# A nanobody at the tail of a DeoR family regulator

An isoleucine sits just short of the C-terminus of this target, a DeoR family transcriptional regulator from Parabacteroides. It offers a binder a greasy side chain on a loop whose backbone is available for hydrogen bonding. Computation supplied every structure here, and every verdict on whether a mutation raised, lowered or preserved binding; nothing was measured.

The target sequence, possibly one domain of the full protein: MSESMTETKLTERQMKMLNLIKELPTITAKKMSETLSVSQRTVERDLSTLKNKGVLMREGKDNDGLWQILITMG

The starting binder, a 118-residue nanobody: QVQLVESGGGLVRPGGSLRLSCAASGSTSGIDSEGWYRQAPGKQRELVARIITPDRIVYADSVKGRFTISRDNAKNAVYLQMNSLKPEDTAVYYCNAITYDGTVTVYWGQGTQVTVSS

Predicted starting complex, target first:
Amino acid sequence: MSESMTETKLTERQMKMLNLIKELPTITAKKMSETLSVSQRTVERDLSTLKNKGVLMREGKDNDGLWQILITMG
Amino acid sequence: QVQLVESGGGLVRPGGSLRLSCAASGSTSGIDSEGWYRQAPGKQRELVARIITPDRIVYADSVKGRFTISRDNAKNAVYLQMNSLKPEDTAVYYCNAITYDGTVTVYWGQGTQVTVSS
Repeated sequence: MSESMTETKLTERQMKMLNLIKELPTITAKKMSETLSVSQRTVERDLSTLKNKGVLMREGKDNDGLWQILITMG
Repeated sequence: QVQLVESGGGLVRPGGSLRLSCAASGSTSGIDSEGWYRQAPGKQRELVARIITPDRIVYADSVKGRFTISRDNAKNAVYLQMNSLKPEDTAVYYCNAITYDGTVTVYWGQGTQVTVSS
């Protein structure tokens, strides 16, 4: 389990989600699901994955639940 | 590829200090950000501190004022100075690095145990 998680690449959809968040940090999972033509559950699962991989963090009450991107992306 | 090796963990009493080190090797020129995460038994892995190129630093609220992250670019090493340690800081601490080359690749170390106990 841990061995398979020592190196991972983000999927194309996950990369698209990061770009949407970079452009609009207040974007909702619902809006992303509409933009990407996938279920909201799929988006929420990808957000959890990105958080667990260290690419995103959720600012709680300080930012009304805004996402922070933890990389520069170029 | 990037390989990450953590060191500096151990057993310490409450109020004590430890310094964790993370040495990166391999294709390190592509590293975009580096950080420390921790996971206590039965809990999800959580952010502790992260440096995002060139100089943006993020800390978890629970460690602000007690922990300091730093980087030595000449040594390809990242450090976590942990002061005023508390029992709730007990966890396996993982080094994390993220590279960007048109796509994002995430790397994790194997972890180092930190135990804060009387």

Residues are numbered sequentially along each chain, without an antibody numbering scheme. In the starting model, the nanobody's CDR1, CDR2 and CDR3 loops all reached that isoleucine, I71. CDR3 also paired its backbone with the target's T8 and L10 and lay across K53, G54 and V55. A script chose the mutations, applying them each time to the best design so far, called the parent sequence.

## CDR3 and the surface around target I71

The first trial, I98E/V106K, ranked far lower than the starting design. Binder I98 had rested on the target's G54, V55 and I71, while V106 had touched K53 and made a backbone hydrogen bond with T8. The variant could not be placed reliably on the target. A carboxylate on a nonpolar patch and a lysine beside another lysine are both plausible causes.

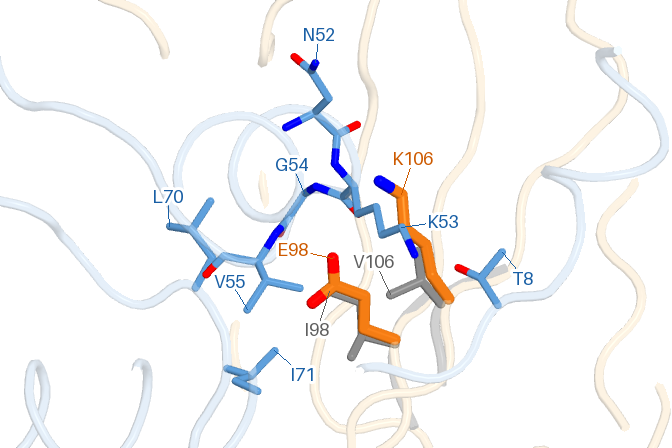
I98E/V106K laid onto the parent's pose near target K53, V55 and I71, with old side chains in gray, new ones in orange and target residues in blue. Only one of the repeated predictions is pictured each time, with dashes for its possible hydrogen bonds; the text goes by what most predictions agree on, which may be fewer bonds.

V104W/V106H underperformed in silico. Binder V104 had nestled among the target's L10, M15 and I71, its backbone bonded to L10. Both replacements put rings where small valines had been, and the predicted binding mode became uncertain. Crowding along the paired backbone is a reasonable guess, though either mutation could have been responsible.

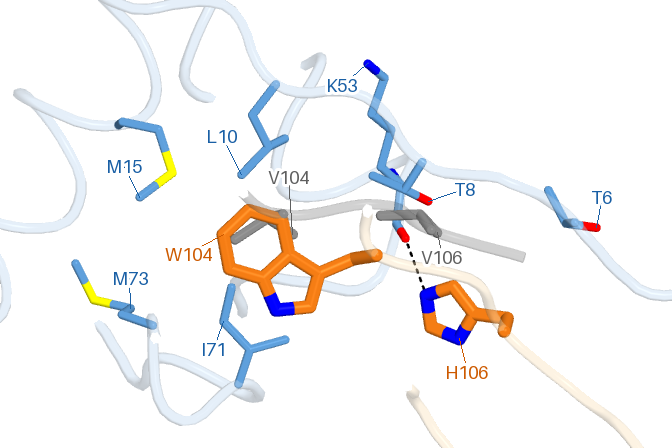
V104W/V106H, shown with target T8, L10, M15, K53 and I71.

I98L, made alone, was computed to be strongly favorable and gave a new parent sequence. Leucine kept the contacts with target V55 and I71 but left G54. Around it, binder T53 gained a backbone hydrogen bond to target T72, Y100 reached I71 and T103 reached M15, while D32 lost its hold on T72. Leucine branches one carbon farther from the backbone than isoleucine, and that shape may have let the neighboring loops settle better.

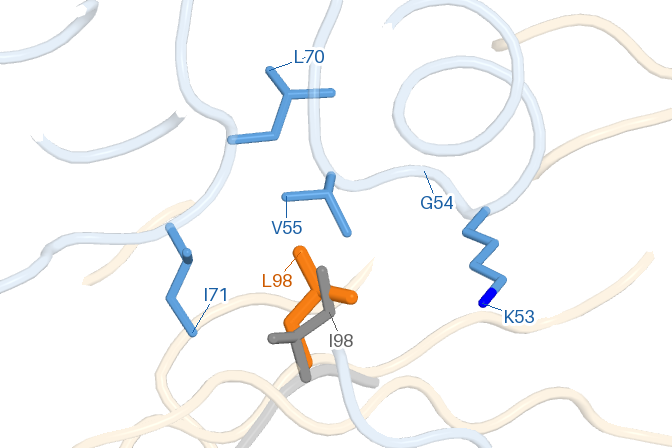
I98L beside target G54, V55, L70 and I71.

Next, R50Y/L98R was predicted to be very harmful. In the parent, binder R50 leaned on target L70, and L98 covered V55 and I71. No dependable complex emerged for the variant. Arginine at 98 would bring a charge onto a hydrophobic surface, a likely penalty, although the tyrosine's share is unknown.

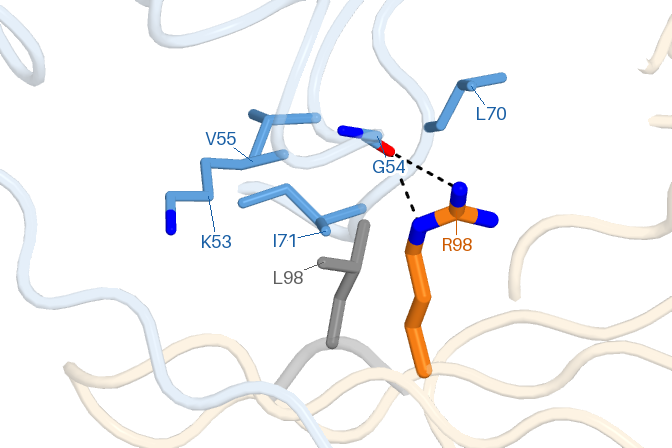
L98R with target K53, G54, V55, L70 and I71.

D32K/V104I outperformed the parent in silico, and both mutations were carried forward. Binder residue 32, in CDR1, touched target I71 before and after its charge reversal. I104 preserved the backbone bond to L10 and the contacts with L10 and M15, and added V55, I71 and M73, while binder T103 slipped off M15. Fuller filling of this hydrophobic hollow is an appealing explanation, but the lysine may also have contributed.

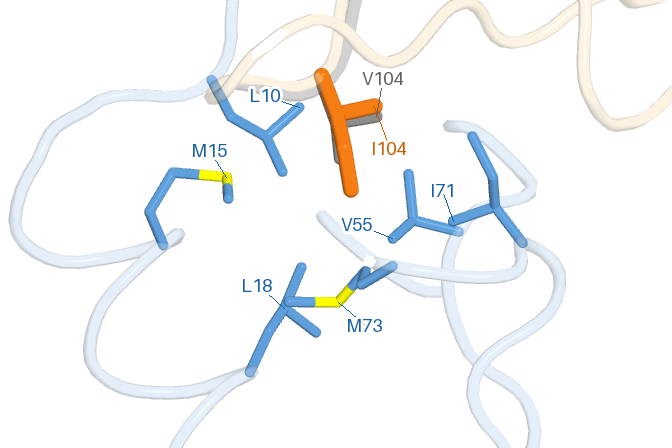
V104I among target L10, M15, V55, I71 and M73.

L98R/I104L ranked much lower. The parent's L98 and I104 had shared the target's V55 and I71, so this trial disturbed one patch from both sides, and the model no longer settled on a convincing arrangement. Arginine at 98 was again a suspect, and again came with a second mutation.

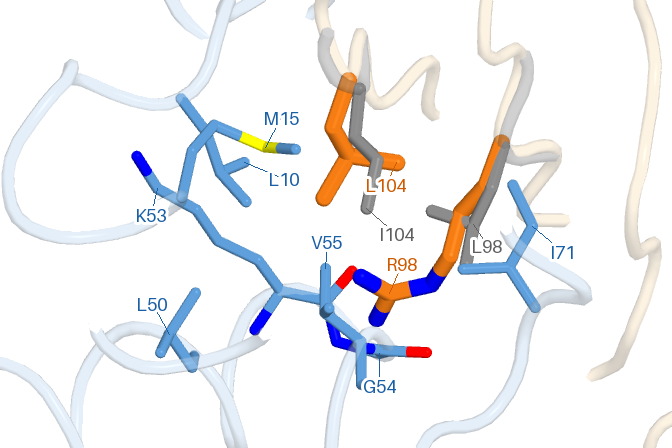
L98R/I104L laid onto the parent's pose, near target L10, M15, V55 and I71.

## CDR3 along the N-terminal stretch, and CDR2 at target L70

Y107L was predicted to be harmless, ranking about level with the parent, which was retained. Tyrosine and leucine both lay against target E7. This edge of the interface apparently had no special need for the binder's aromatic ring or its hydroxyl.

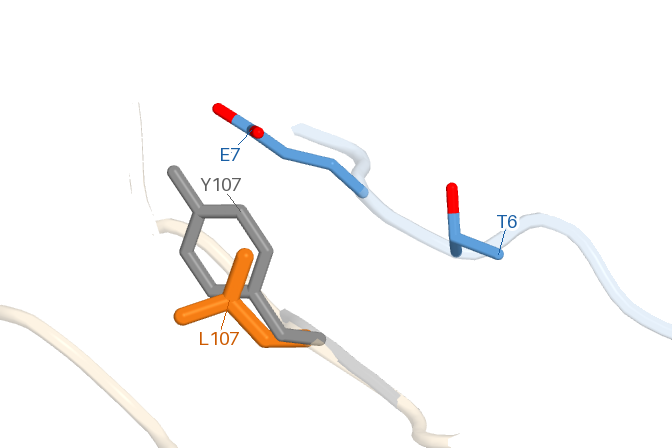
Y107L next to target T6 and E7.

L98V/T105D underperformed by a wide margin in silico. Binder T105 had sat against the target's E7 and K9, with L98 on V55 and I71, but the variant's position was too uncertain to read contacts from. Valine might fall short of the patch that leucine reached, and aspartate might be repelled by E7 despite the nearby lysine.

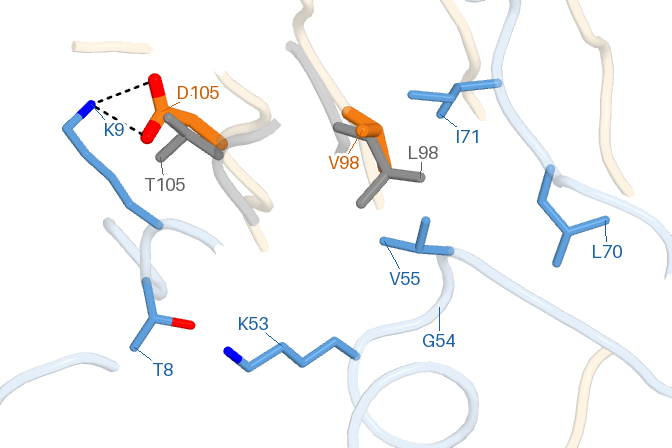
L98V/T105D with target T8, K9, V55 and I71.

The pair I52L/I104L was computed to be highly unfavorable. In the binder's CDR2, residue 52 kept target L70 but lost I71, and R56 lost its hydrogen bond to the I69 backbone. L104 still bonded to L10 and touched L10, V55 and I71, but no longer met M15 or M73. A new bond from binder Y37 to the G54 backbone did not make up the difference. Both mutations preserved size and hydrophobicity, which suggests that branching mattered at one or both positions.

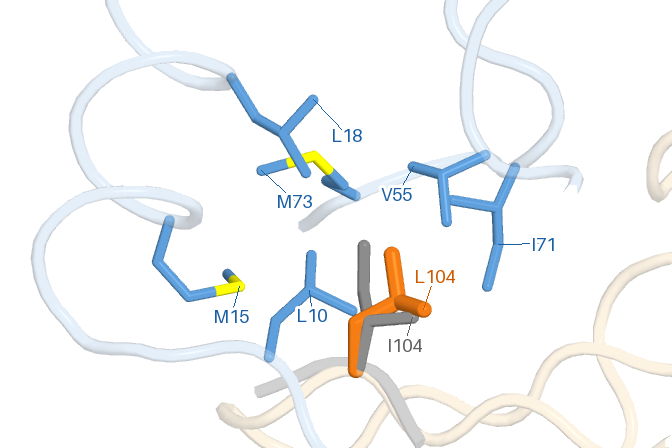
I104L surrounded by target L10, M15, V55, I71 and M73.

T105S/V106S ranked higher and became the parent sequence. Binder S105 only grazed T8 and K9, where threonine had pressed against E7 and K9. S106 kept the backbone bond to T8 and the contact with K53, and added a hydrogen bond to the K53 backbone. Elsewhere, binder L98 gained target G54 and T103 regained M15, while Y107 left E7 and the bonds from R50 to G54 and W108 to T6 disappeared. A small hydroxyl beside an exposed backbone may explain the gain, though the two serines arrived together.

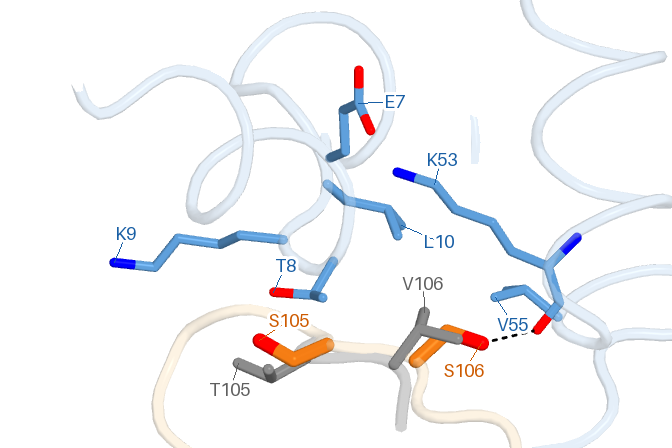
T105S/V106S alongside target E7, T8, K9 and K53.

S105W/S106P was predicted to be harmful. The tryptophan lay against target K9 and the proline still touched K53, but the hydrogen bonds from binder position 106 to T8 and K53 were gone. Proline has neither a backbone NH nor a hydroxyl to donate, making it the likelier culprit. The variant ranked lower even though binder R50 bonded to G54, T103 bonded to L10 and Y100 reached G74.

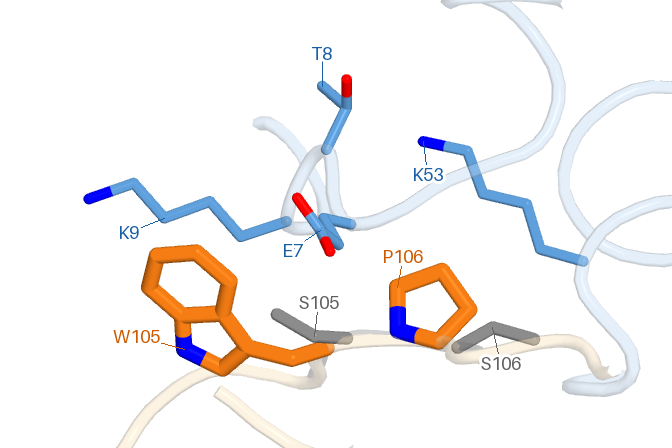
S105W/S106P facing target E7, T8, K9 and K53.

T103F/S106R ranked far below the parent. Binder T103 had touched the target's K9 and M15, and S106 had linked T8 with K53. The variant yielded no trustworthy placement. Arginine probably suited the space beside K53 poorly, being long and of like charge, but the phenylalanine could have interfered too.

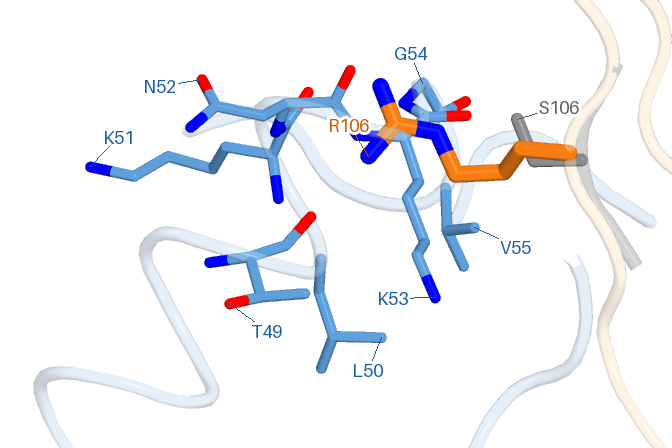
S106R laid onto the parent's pose, by target N52, K53, G54 and V55.

## The target's tail and the edges of the site

I52H/Y100W was computed to be unfavorable. At binder position 100, tryptophan extended the tyrosine's contact with target M73 to M15 and G74. Histidine at 52 held L70 but lost I71, and R56 gave up its bond to I69 while R50 gained one to G54. The losses echoed those seen with I52L, pointing toward position 52 without isolating it.

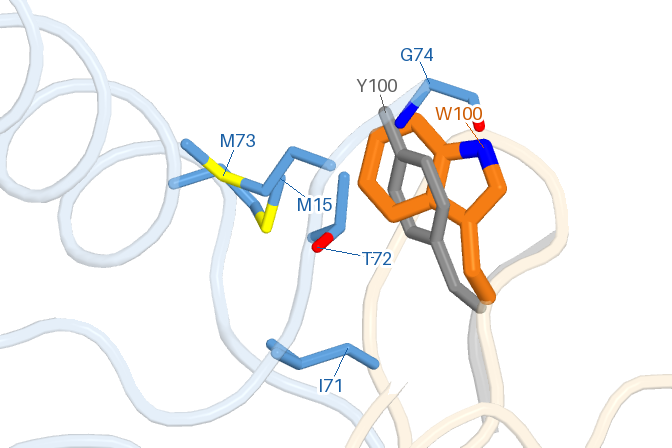
Y100W near target M15, I71, M73 and G74.

With Y100R, the predicted effect was neutral, so the parent stayed. Arginine traded the tyrosine's firm contact with target M73 for glancing ones with M15 and the tail from I71 to G74. Binder T103 gained a hydrogen bond to the L10 backbone, and I104 lost V55. Position 100 seemed open enough to accommodate a long, charged side chain.

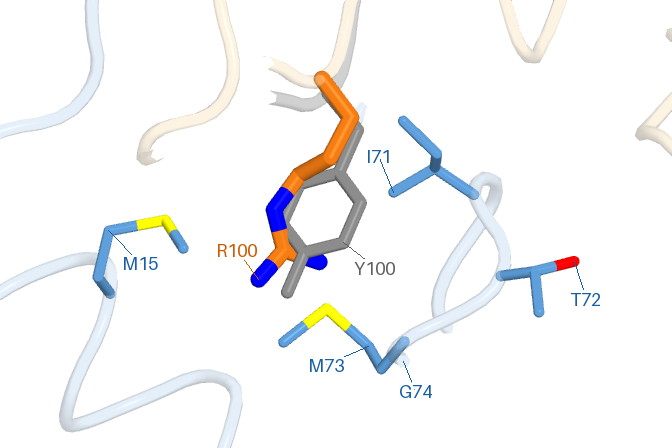
Y100R beside target M15 and the stretch from I71 to G74.

Y100A/S106K underperformed heavily in silico. It removed the binder ring that had covered target M73 and the serine hydroxyl beside K53, and the resulting complex was too doubtful to interpret. The ring had just proved replaceable, and this was another poor result with a positive charge at 106. That casts suspicion on the lysine, although alanine may simply have been too small at 100.

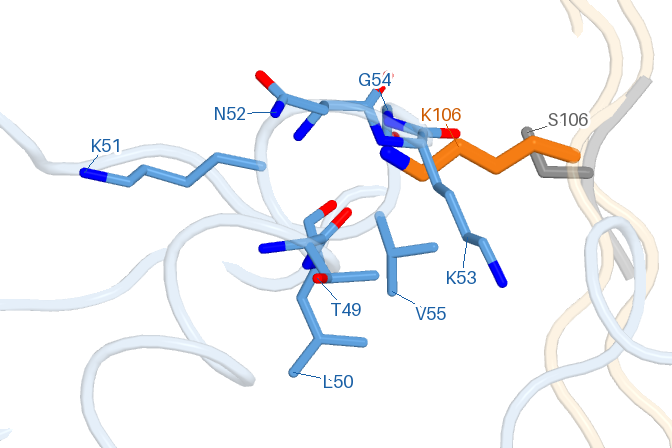
S106K laid onto the parent's pose, near target N52, K53, G54 and V55.

S105Y ranked about the same as the parent and was not kept. The binder's tyrosine made fuller contact with target T8 and K9 than serine had, with no predicted benefit. Position 105 evidently had room for a ring, which supports the suspicion that proline caused the drop with S105W/S106P.

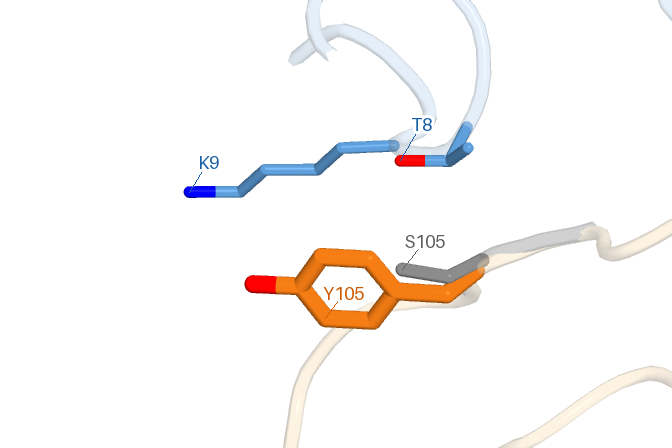
S105Y against target T8 and K9.

I52T was predicted to be harmful. The binder's isoleucine had rested on both L70 and I71 of the target. Threonine kept I71 but exchanged the packing against L70 for a hydrogen bond to its backbone, while Y100 picked up G74. Leucine, histidine and threonine at 52 each lost packing with one of those two residues, suggesting that isoleucine's value lay in spanning both.

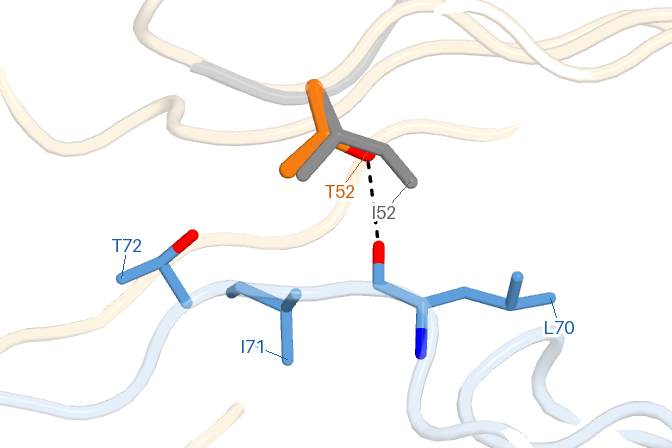
I52T with target L70, I71 and T72.

## What this target wants from a binder

The best design overall carried D32K/I98L/V104I/T105S/V106S. It ranked far higher than the start, and its interface was predicted with confidence.

Its sequence: QVQLVESGGGLVRPGGSLRLSCAASGSTSGIKSEGWYRQAPGKQRELVARIITPDRIVYADSVKGRFTISRDNAKNAVYLQMNSLKPEDTAVYYCNALTYDGTISSYWGQGTQVTVSS

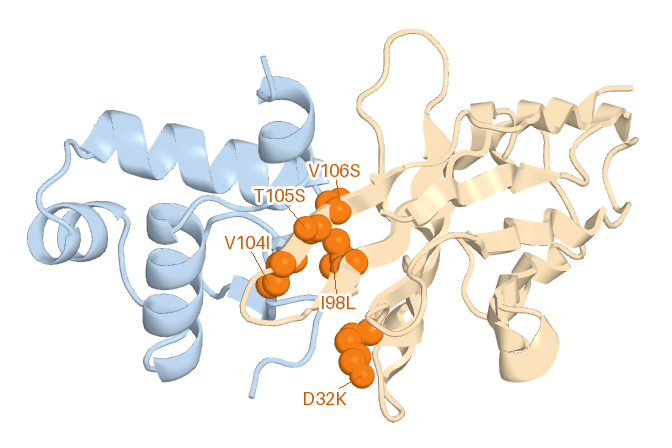
The final complex, with the target in pale blue, the binder in pale orange and the side chains that differ from the start as orange spheres.

The predictions favor precisely shaped aliphatic side chains around target I71. Leucine at binder position 98 covered G54, V55 and I71, and isoleucine at 52 spanned L70 and I71; single mutations support both choices. Isoleucine at 104 filled the hollow formed by L10, M15, V55 and I71, though it was introduced together with K32, which also touched I71.

The predictions also favor hydrogen bonds to the target's backbone. Binder residues 104 and 106 paired with L10 and T8, N96 and S106 bonded to K53, and S33 and R56 bonded to L70 and I69. Position 106 appears to want a small side chain with a free backbone NH, ideally serine. Positions 100, 105 and 107 were more permissive, accepting arginine, tyrosine and leucine respectively without a predicted gain.

The models argue against threonine at 52 and, on the weaker evidence of paired mutations, against leucine or histidine there, a charge or valine at 98, leucine or tryptophan at 104, and proline or a large or basic residue at 106. Even among similar hydrophobic residues, they favor the one whose shape fits the surface around I71.